The target was the MmcQ/YjbR family DNA-binding protein from Dubosiella newyorkensis: MVLDYIKAKYDVEPEFLWEKFPDYCIFRHRNNEKWFGLLMEILASKLKIQSKEPIQVIDLHIPKEGADDLLQEKGIYPGWHMNKKTWISLVLDGTLTDETIQKLIEESYQATLS

The starting design was an 80-residue minibinder: MTKKEQIKRLIRQMEYIIEKYDNPELKKELKKLYKKMNKFLKNGGLDLDDSRLESKYYAFYFEFRVILDDAGIDDDFVDQ

Here is the predicted structure of the unmutated complex.
Amino acid sequence: MVLDYIKAKYDVEPEFLWEKFPDYCIFRHRNNEKWFGLLMEILASKLKIQSKEPIQVIDLHIPKEGADDLLQEKGIYPGWHMNKKTWISLVLDGTLTDETIQKLIEESYQATLS
Amino acid sequence: MTKKEQIKRLIRQMEYIIEKYDNPELKKELKKLYKKMNKFLKNGGLDLDDSRLESKYYAFYFEFRVILDDAGIDDDFVDQ
Repeated sequence: MVLDYIKAKYDVEPEFLWEKFPDYCIFRHRNNEKWFGLLMEILASKLKIQSKEPIQVIDLHIPKEGADDLLQEKGIYPGWHMNKKTWISLVLDGTLTDETIQKLIEESYQATLS
Repeated sequence: MTKKEQIKRLIRQMEYIIEKYDNPELKKELKKLYKKMNKFLKNGGLDLDDSRLESKYYAFYFEFRVILDDAGIDDDFVDQ
């Protein structure tokens, strides 16, 4: 769903940068190469979720002044293995609505245009 | 801190962890990443503009953090 949304809306293809993590991909602007998303599959326990199942997670860029309210929401965490001042992690297991996920992707995209 | 300075700091952090921890698998993985970073520097990578430097920094930083996590190191050195 995230891959299809990003391709349809922004015409951005996923890029796979790491041989060690062949399923992890990033999304970046073509003109300046700034990242606006990092999609991966990790064990839910990595985010302290009580589950042995793998889940999809997307890291998104955000302005710091908005992070405190977002981190109050179930399914939103400090950016996993990214700068936690400017990145958040969204769990893509149904906890967050598609509308919320898409809104936050759009905000990350707009914040990284320049 | 400039993106150039952030990359140089990341290299110093890697060198420190390689020396500090007596863990052969950790050393092996970090040395592989260190080689990638040195190849990037050798090819004039620090001459890139800031946005392209940022992109390279994120890729190196993320891999570094995963390597540390796999070794069980909760390390504040990489907190940005």

All structures and outcomes were computed rather than measured, with the effect of each edit inferred from a prediction of the complex.

The site on the target combined an aromatic and aliphatic surface (Trp18, Phe21, Tyr24, Trp35, Leu38, Met40, Trp80, His81, Met82 and Trp87) with polar and charged groups, including Lys20, Arg28, Lys46 and the loop from Asn31 to Lys34. The starting binder met it mainly through its third helix, from Ser51 to Asp69, and served as the current lead when editing began.

Ser55 to Met together with Phe62 to Asn was predicted to be highly unfavorable for binding. In the current lead, Ser55 hydrogen-bonded to target Arg28 and Trp35, while Phe62 lay among target Trp18, Phe21, Tyr24, Leu38, Met40, Trp80 and His81. The variant could not be placed reliably on the target. Losing the hydroxyl and putting a polar amide in hydrophobic surroundings were both plausible causes, and neither edit was kept.

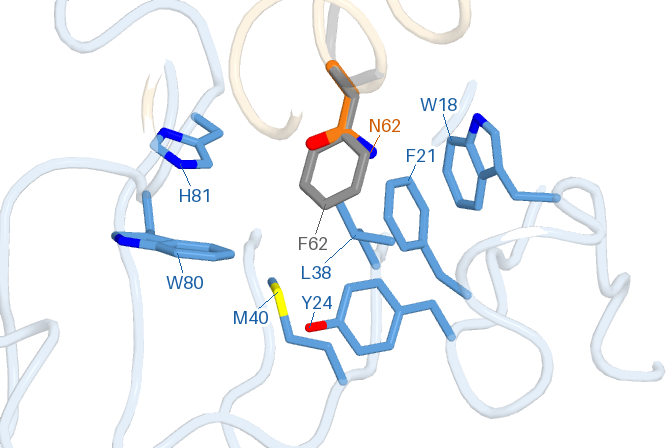
Phe62 to Asn, with the variant laid onto the earlier pose, showing the old side chain in gray, the new in orange, and target Trp18, Phe21, Tyr24, Leu38, Met40, Trp80 and His81 in blue. Only one of the repeated predictions is pictured each time, with dashes for its possible hydrogen bonds; only those that persist from model to model count as bonds in the text.

When Asp70 to Glu was introduced into the current lead, predicted binding was left essentially unchanged. Asp70, on the third helix, had no consistent partner, whereas the longer glutamate formed a salt bridge with target Lys20. Pairing flexible charges in water often yields little net benefit, which may have applied here. Asp70 was retained.

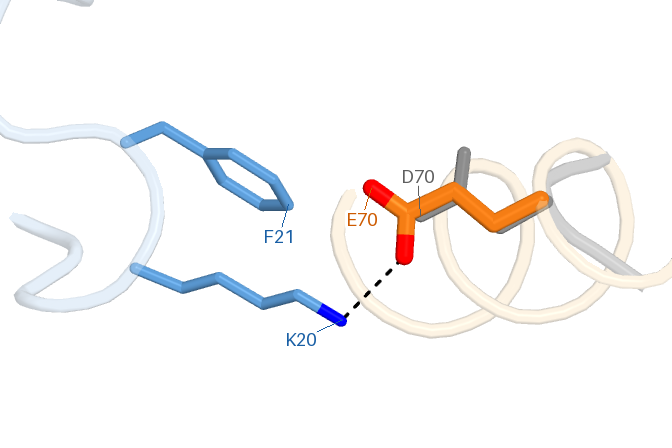
Asp70 to Glu, beside target Lys20 and Phe21.

Predicted affinity after Ser55 to Thr and Tyr58 to Lys was reduced. Thr55 only grazed target Arg28 and did not reproduce the serine's hydrogen bonds, despite carrying a hydroxyl. Tyr58 had rested against target Trp35, Met82 and Trp87, hydrogen-bonding to the last, while Lys58 kept only Trp35. Branching at position 55 or a charge at 58 could have been responsible, and the pair was discarded.

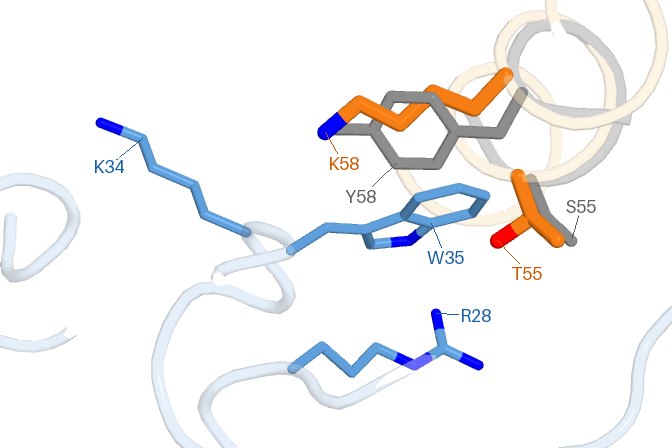
Ser55 to Thr and Tyr58 to Lys, with the old binder laid onto the new pose, near target Arg28, Lys34 and Trp35.

A design with Arg52 to Phe and Ala59 to Asp was built from the current lead and was predicted to be much the weaker binder. Arg52 had engaged the target loop through a hydrogen bond to the Asn31 backbone and a salt bridge with Glu33, neither available to a phenyl ring. Ala59 had sat against target Trp35, its backbone bonded to target Trp18. The variant had no dependable placement, so the cause remained unresolved. Both edits were dropped.

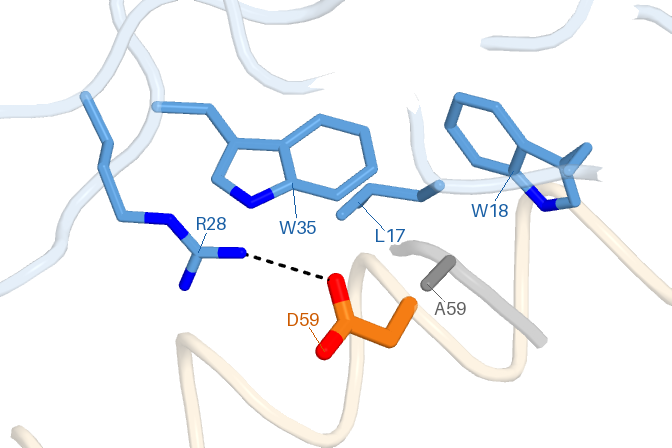
Ala59 to Asp, with target Leu17, Trp18, Arg28 and Trp35.

All told, the design with Tyr58 to Asn and Arg65 to Met was predicted to bind more strongly. Asn58 gave up target Trp87 but stayed against Trp35 and Met82. Met65 preserved the contact with target His81 while removing a positive charge near target Lys84. Elsewhere, binder Glu63 replaced the Ala59 backbone as a hydrogen-bond partner of target Trp18. Relief of charge repulsion was a reasonable explanation, although neither edit was tested alone. This design became the current lead.

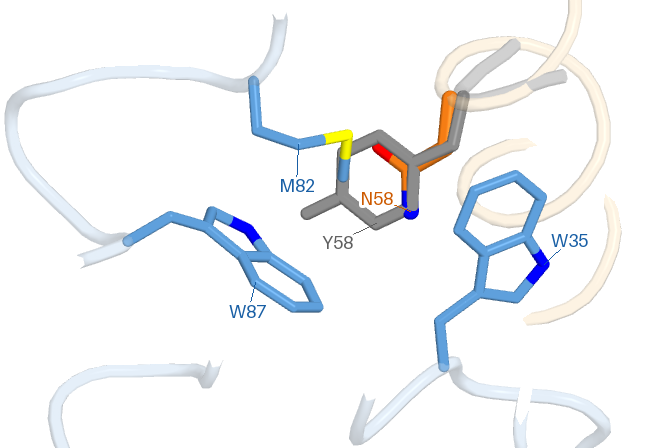
Tyr58 to Asn, near target Trp35, Met82 and Trp87.

Bearing Ala59 to Glu, the binder was expected to bind with about the same strength. Alanine touched only target Trp35, and glutamate extended to Leu17 and Trp18 as well. The added contact may have been offset by the cost of holding a carboxylate beside nonpolar groups. Ala59 stayed in place.

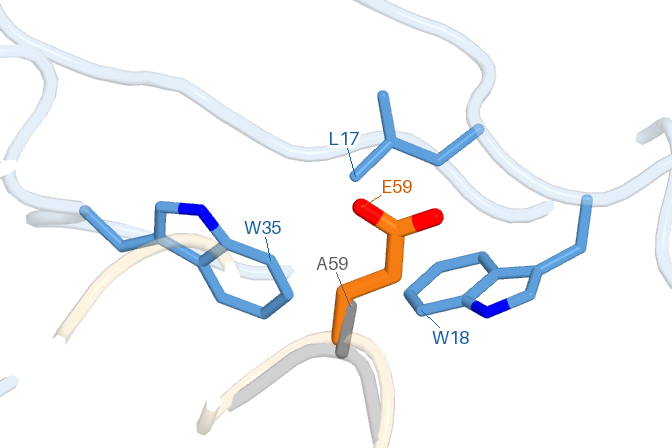
Ala59 to Glu, with target Leu17, Trp18 and Trp35.

Asp69 to Ser was computed to be unfavorable for binding. Asp69 had formed a salt bridge with target Lys46 and leaned on target Trp80 and His81. The short, neutral serine scarcely reached these residues, suggesting that charge, reach or both helped secure this end of the helix. The edit was rejected.

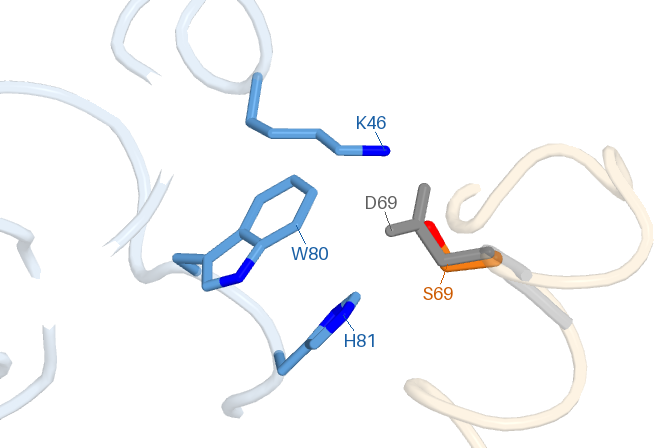
Asp69 to Ser, beside target Lys46, Trp80 and His81.

When Tyr61 to Val was introduced, modelled binding was greatly weakened. The tyrosine had lain against target His81 and Met82, whereas valine made no lasting contact. Binder Ser51 and Arg52 also lost interactions with the target loop around Asn32, although Ala59 and Phe62 gained some elsewhere. Valine was probably too short to stand in for the ring, and it is also less suited to a helix. Tyr61 was retained.

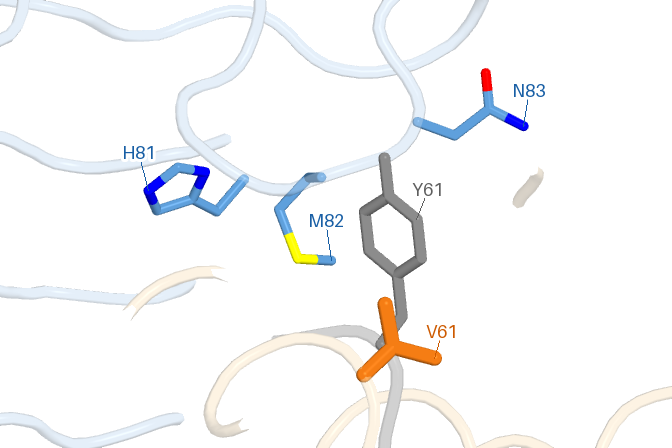
Tyr61 to Val, near target His81, Met82 and Asn83.

After Glu54 to Tyr, predicted affinity fell sharply. Glu54 had only brushed target Lys34, and the tyrosine settled against it. However, binder Ser51 lost its own contact with that lysine, and binder Arg52 lost its hold on target Asn31 and Asn32. The bulky ring may have disturbed the fit of its neighbors to the loop, and it also removed a negative charge near the lysine. The edit was not kept.

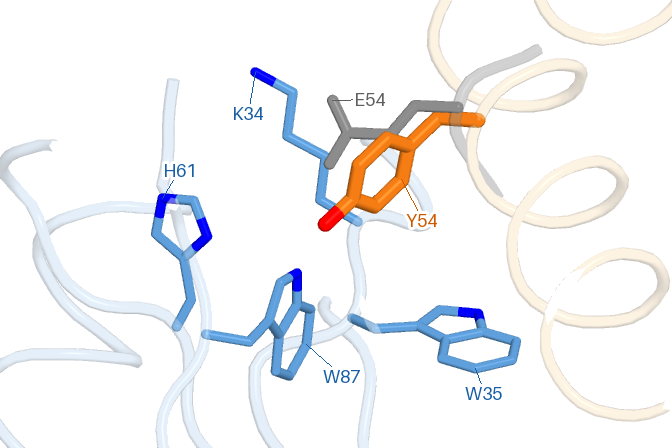
Glu54 to Tyr, with target Lys34, Trp35, His61 and Trp87.

The Ser51 to Lys design, built from the current lead, was predicted to be the weaker binder. Lys51 still touched target Asn32 and Lys34 but lacked the serine's hydrogen bond to the Asn32 backbone. Binder Arg52 also lost its bond to the target Asn31 backbone. A small hydroxyl appeared to suit this loop better than a long, positive side chain, and Ser51 remained.

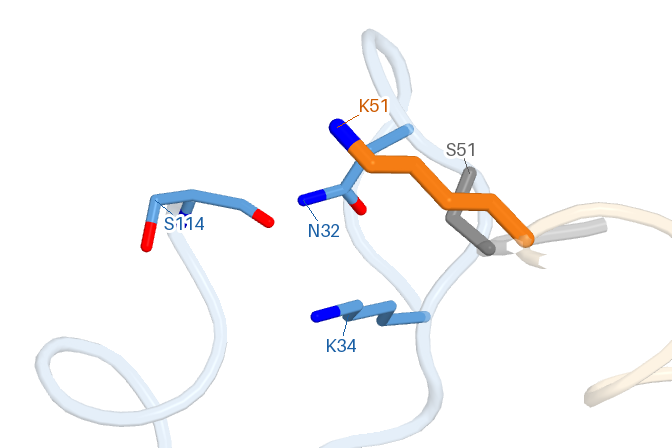
Ser51 to Lys, near target Asn32, Lys34 and Ser114.

Overall, the design combining Ser55 to Gly and Phe62 to Leu was predicted to bind more weakly. Glycine lost the hydrogen bonds to target Arg28 and Trp35 and may have loosened the helix. Leu62 maintained contact with target Trp18, Phe21, Tyr24 and Leu38 but fell short of Met40 and His81. Each edit removed interactions, so the loss could not be assigned to either. Neither was carried forward.

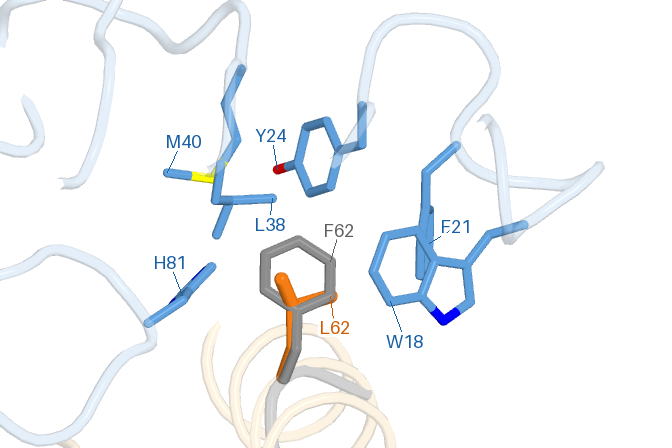
Phe62 to Leu, among target Trp18, Phe21, Tyr24, Leu38, Met40 and His81.

With Asp76 to Glu, the binder's predicted binding strength was essentially unchanged. Asp76, in the loop following the third helix, made only glancing contact with target Lys84, and the glutamate found no regular partner. The result was consistent with a conservative change at the edge of the interface. Asp76 was kept.

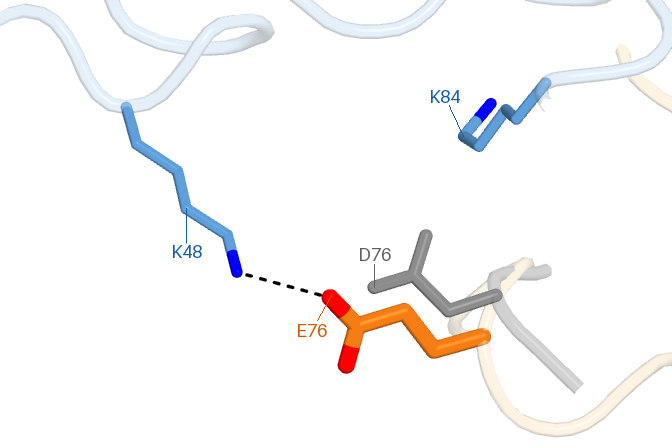
Asp76 to Glu, with target Lys48 and Lys84.

Val66 to Ala was predicted to be favorable for binding. Both side chains rested on target Phe21. Elsewhere, binder Asp75 gained a salt bridge with target Lys84, and binder Phe62 lost contact with target Met40. Alanine's smaller size and greater preference for helices may have let the third helix seat more comfortably, though the contacts alone did not establish this. The design became the current lead.

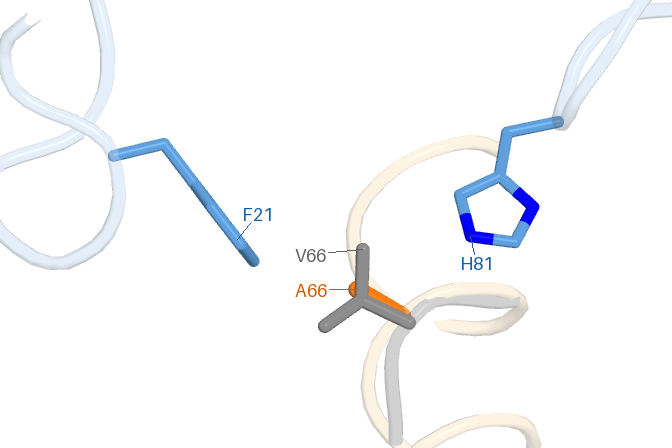
Val66 to Ala, beside target Phe21 and His81.

When Gln6 to Lys and Met65 to Arg were introduced together, predicted binding was severely weakened. Gln6, on the first helix, had skimmed target Asn83, and Lys6 had no stable contact. Arg65 still lay against target His81, but the bridge from binder Asp75 to target Lys84 disappeared. Restoring a positive charge in that region fitted the earlier suggestion of repulsion, although Lys6 may also have contributed. Both edits were rejected.

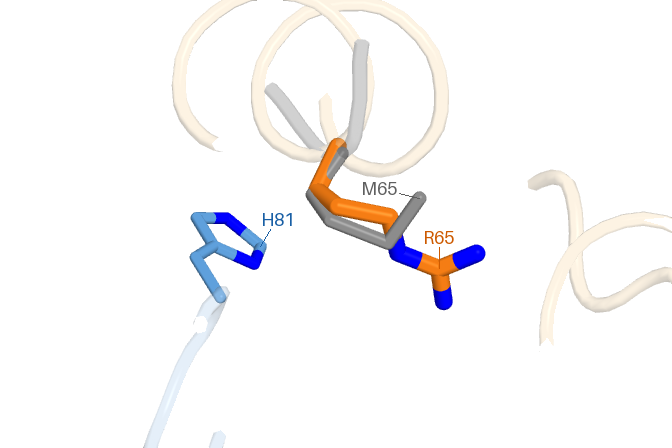
Met65 to Arg, next to target His81.

Computed affinity after Glu29 to Asp was reduced. Glu29, on the second helix, had no persistent target contact in the current lead, while Asp29 formed a salt bridge with target Lys20. That gain coincided with lost interactions between binder Glu54 and target Lys34, binder Glu63 and target Trp18, and binder Asp75 and target Lys84. The new bridge may have come at the expense of the wider fit. Glu29 was retained.

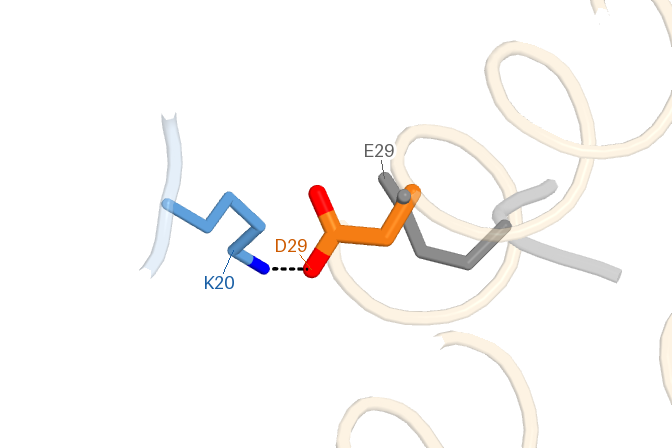
Glu29 to Asp, with target Lys20.

A design carrying Gln6 to Ser and Ser55 to Lys was built next and was modelled as by far the weaker binder. Ser6 did not engage the target consistently. Lys55 formed a salt bridge with target Glu33, but gave up the serine's hydrogen bonds and brought a positive charge close to target Arg28. Binder Arg52 also lost its contacts with the target loop. Crowding and repulsion at position 55 were plausible causes, though not isolated, and the pair was dropped.

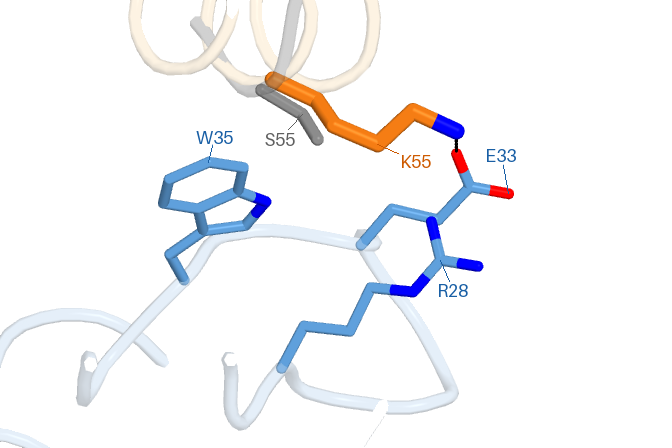
Ser55 to Lys, near target Arg28, Glu33 and Trp35.

Taken as a whole, the design with Ala59 to Glu and Asp79 to Glu was predicted to bind about as well as the current lead. Glu59 touched only target Trp35, as alanine had, and position 79 in the binder's tail had no steady partner with either acid. Position 59 again appeared to tolerate glutamate without benefit. Neither edit was adopted.

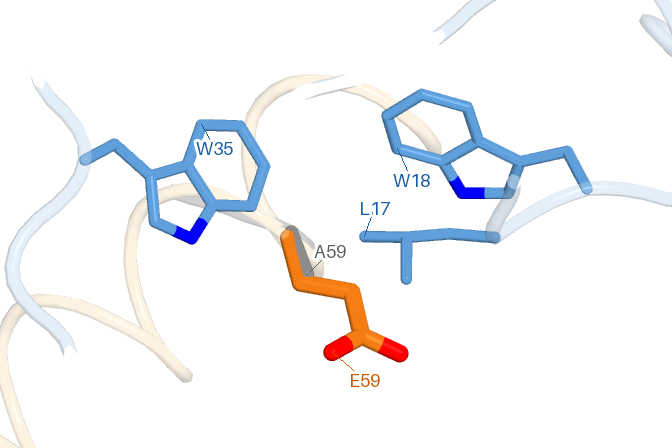
Ala59 to Glu, beside target Leu17, Trp18 and Trp35.

The best design overall carried Tyr58 to Asn, Arg65 to Met and Val66 to Ala. It was predicted to bind far better than the starting design, and its interface was modelled with confidence. Its sequence was: MTKKEQIKRLIRQMEYIIEKYDNPELKKELKKLYKKMNKFLKNGGLDLDDSRLESKYNAFYFEFMAILDDAGIDDDFVDQ

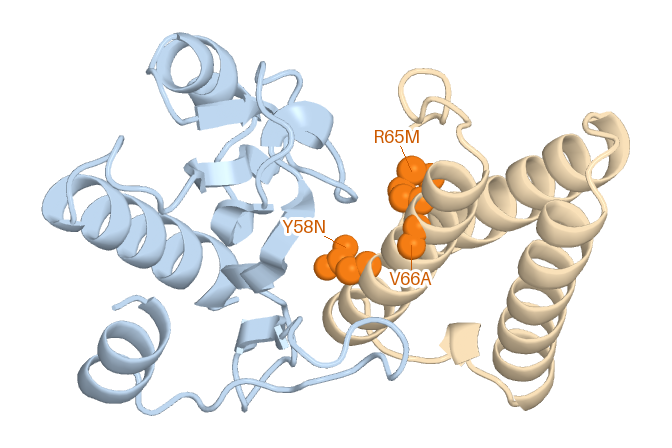
The final complex, with the target in pale blue, the binder in pale orange and the side chains that differ from the start as orange spheres.

The predictions favored a binder helix with polar contacts toward its ends and aromatic residues between them. At one end, Ser51 and Arg52 hydrogen-bonded to the target backbone at Asn32 and Asn31, and the small hydroxyl of Ser55 engaged target Arg28, Trp35 and the Glu33 backbone. In the middle, Tyr61 covered target His81 and Met82, and Phe62 occupied the hydrophobic surface around target Trp18, Phe21, Tyr24 and Leu38. Every design replacing Ser55 or Phe62 fared worse, although each carried a second edit. At the far end, acidic Asp69 paired with target Lys46, accompanied by bridges from Asp70 and Asp75 to target Lys20 and Lys84.

The predictions also favored a small alanine at binder position 66 and the neutral combination of Asn58 and Met65, while glutamate at 59, 70, 76 or 79 made little difference. They argued against valine at 61, serine at 69, tyrosine at 54 and aspartate at 29. Added positive charge appeared best avoided against this lysine-rich site, since every design introducing lysine or arginine was predicted to be weaker, though only Lys51 was tested alone. A new contact or salt bridge was not sufficient for a predicted gain, particularly when the binder's hold on the target loop from Asn31 to Lys34 was disturbed.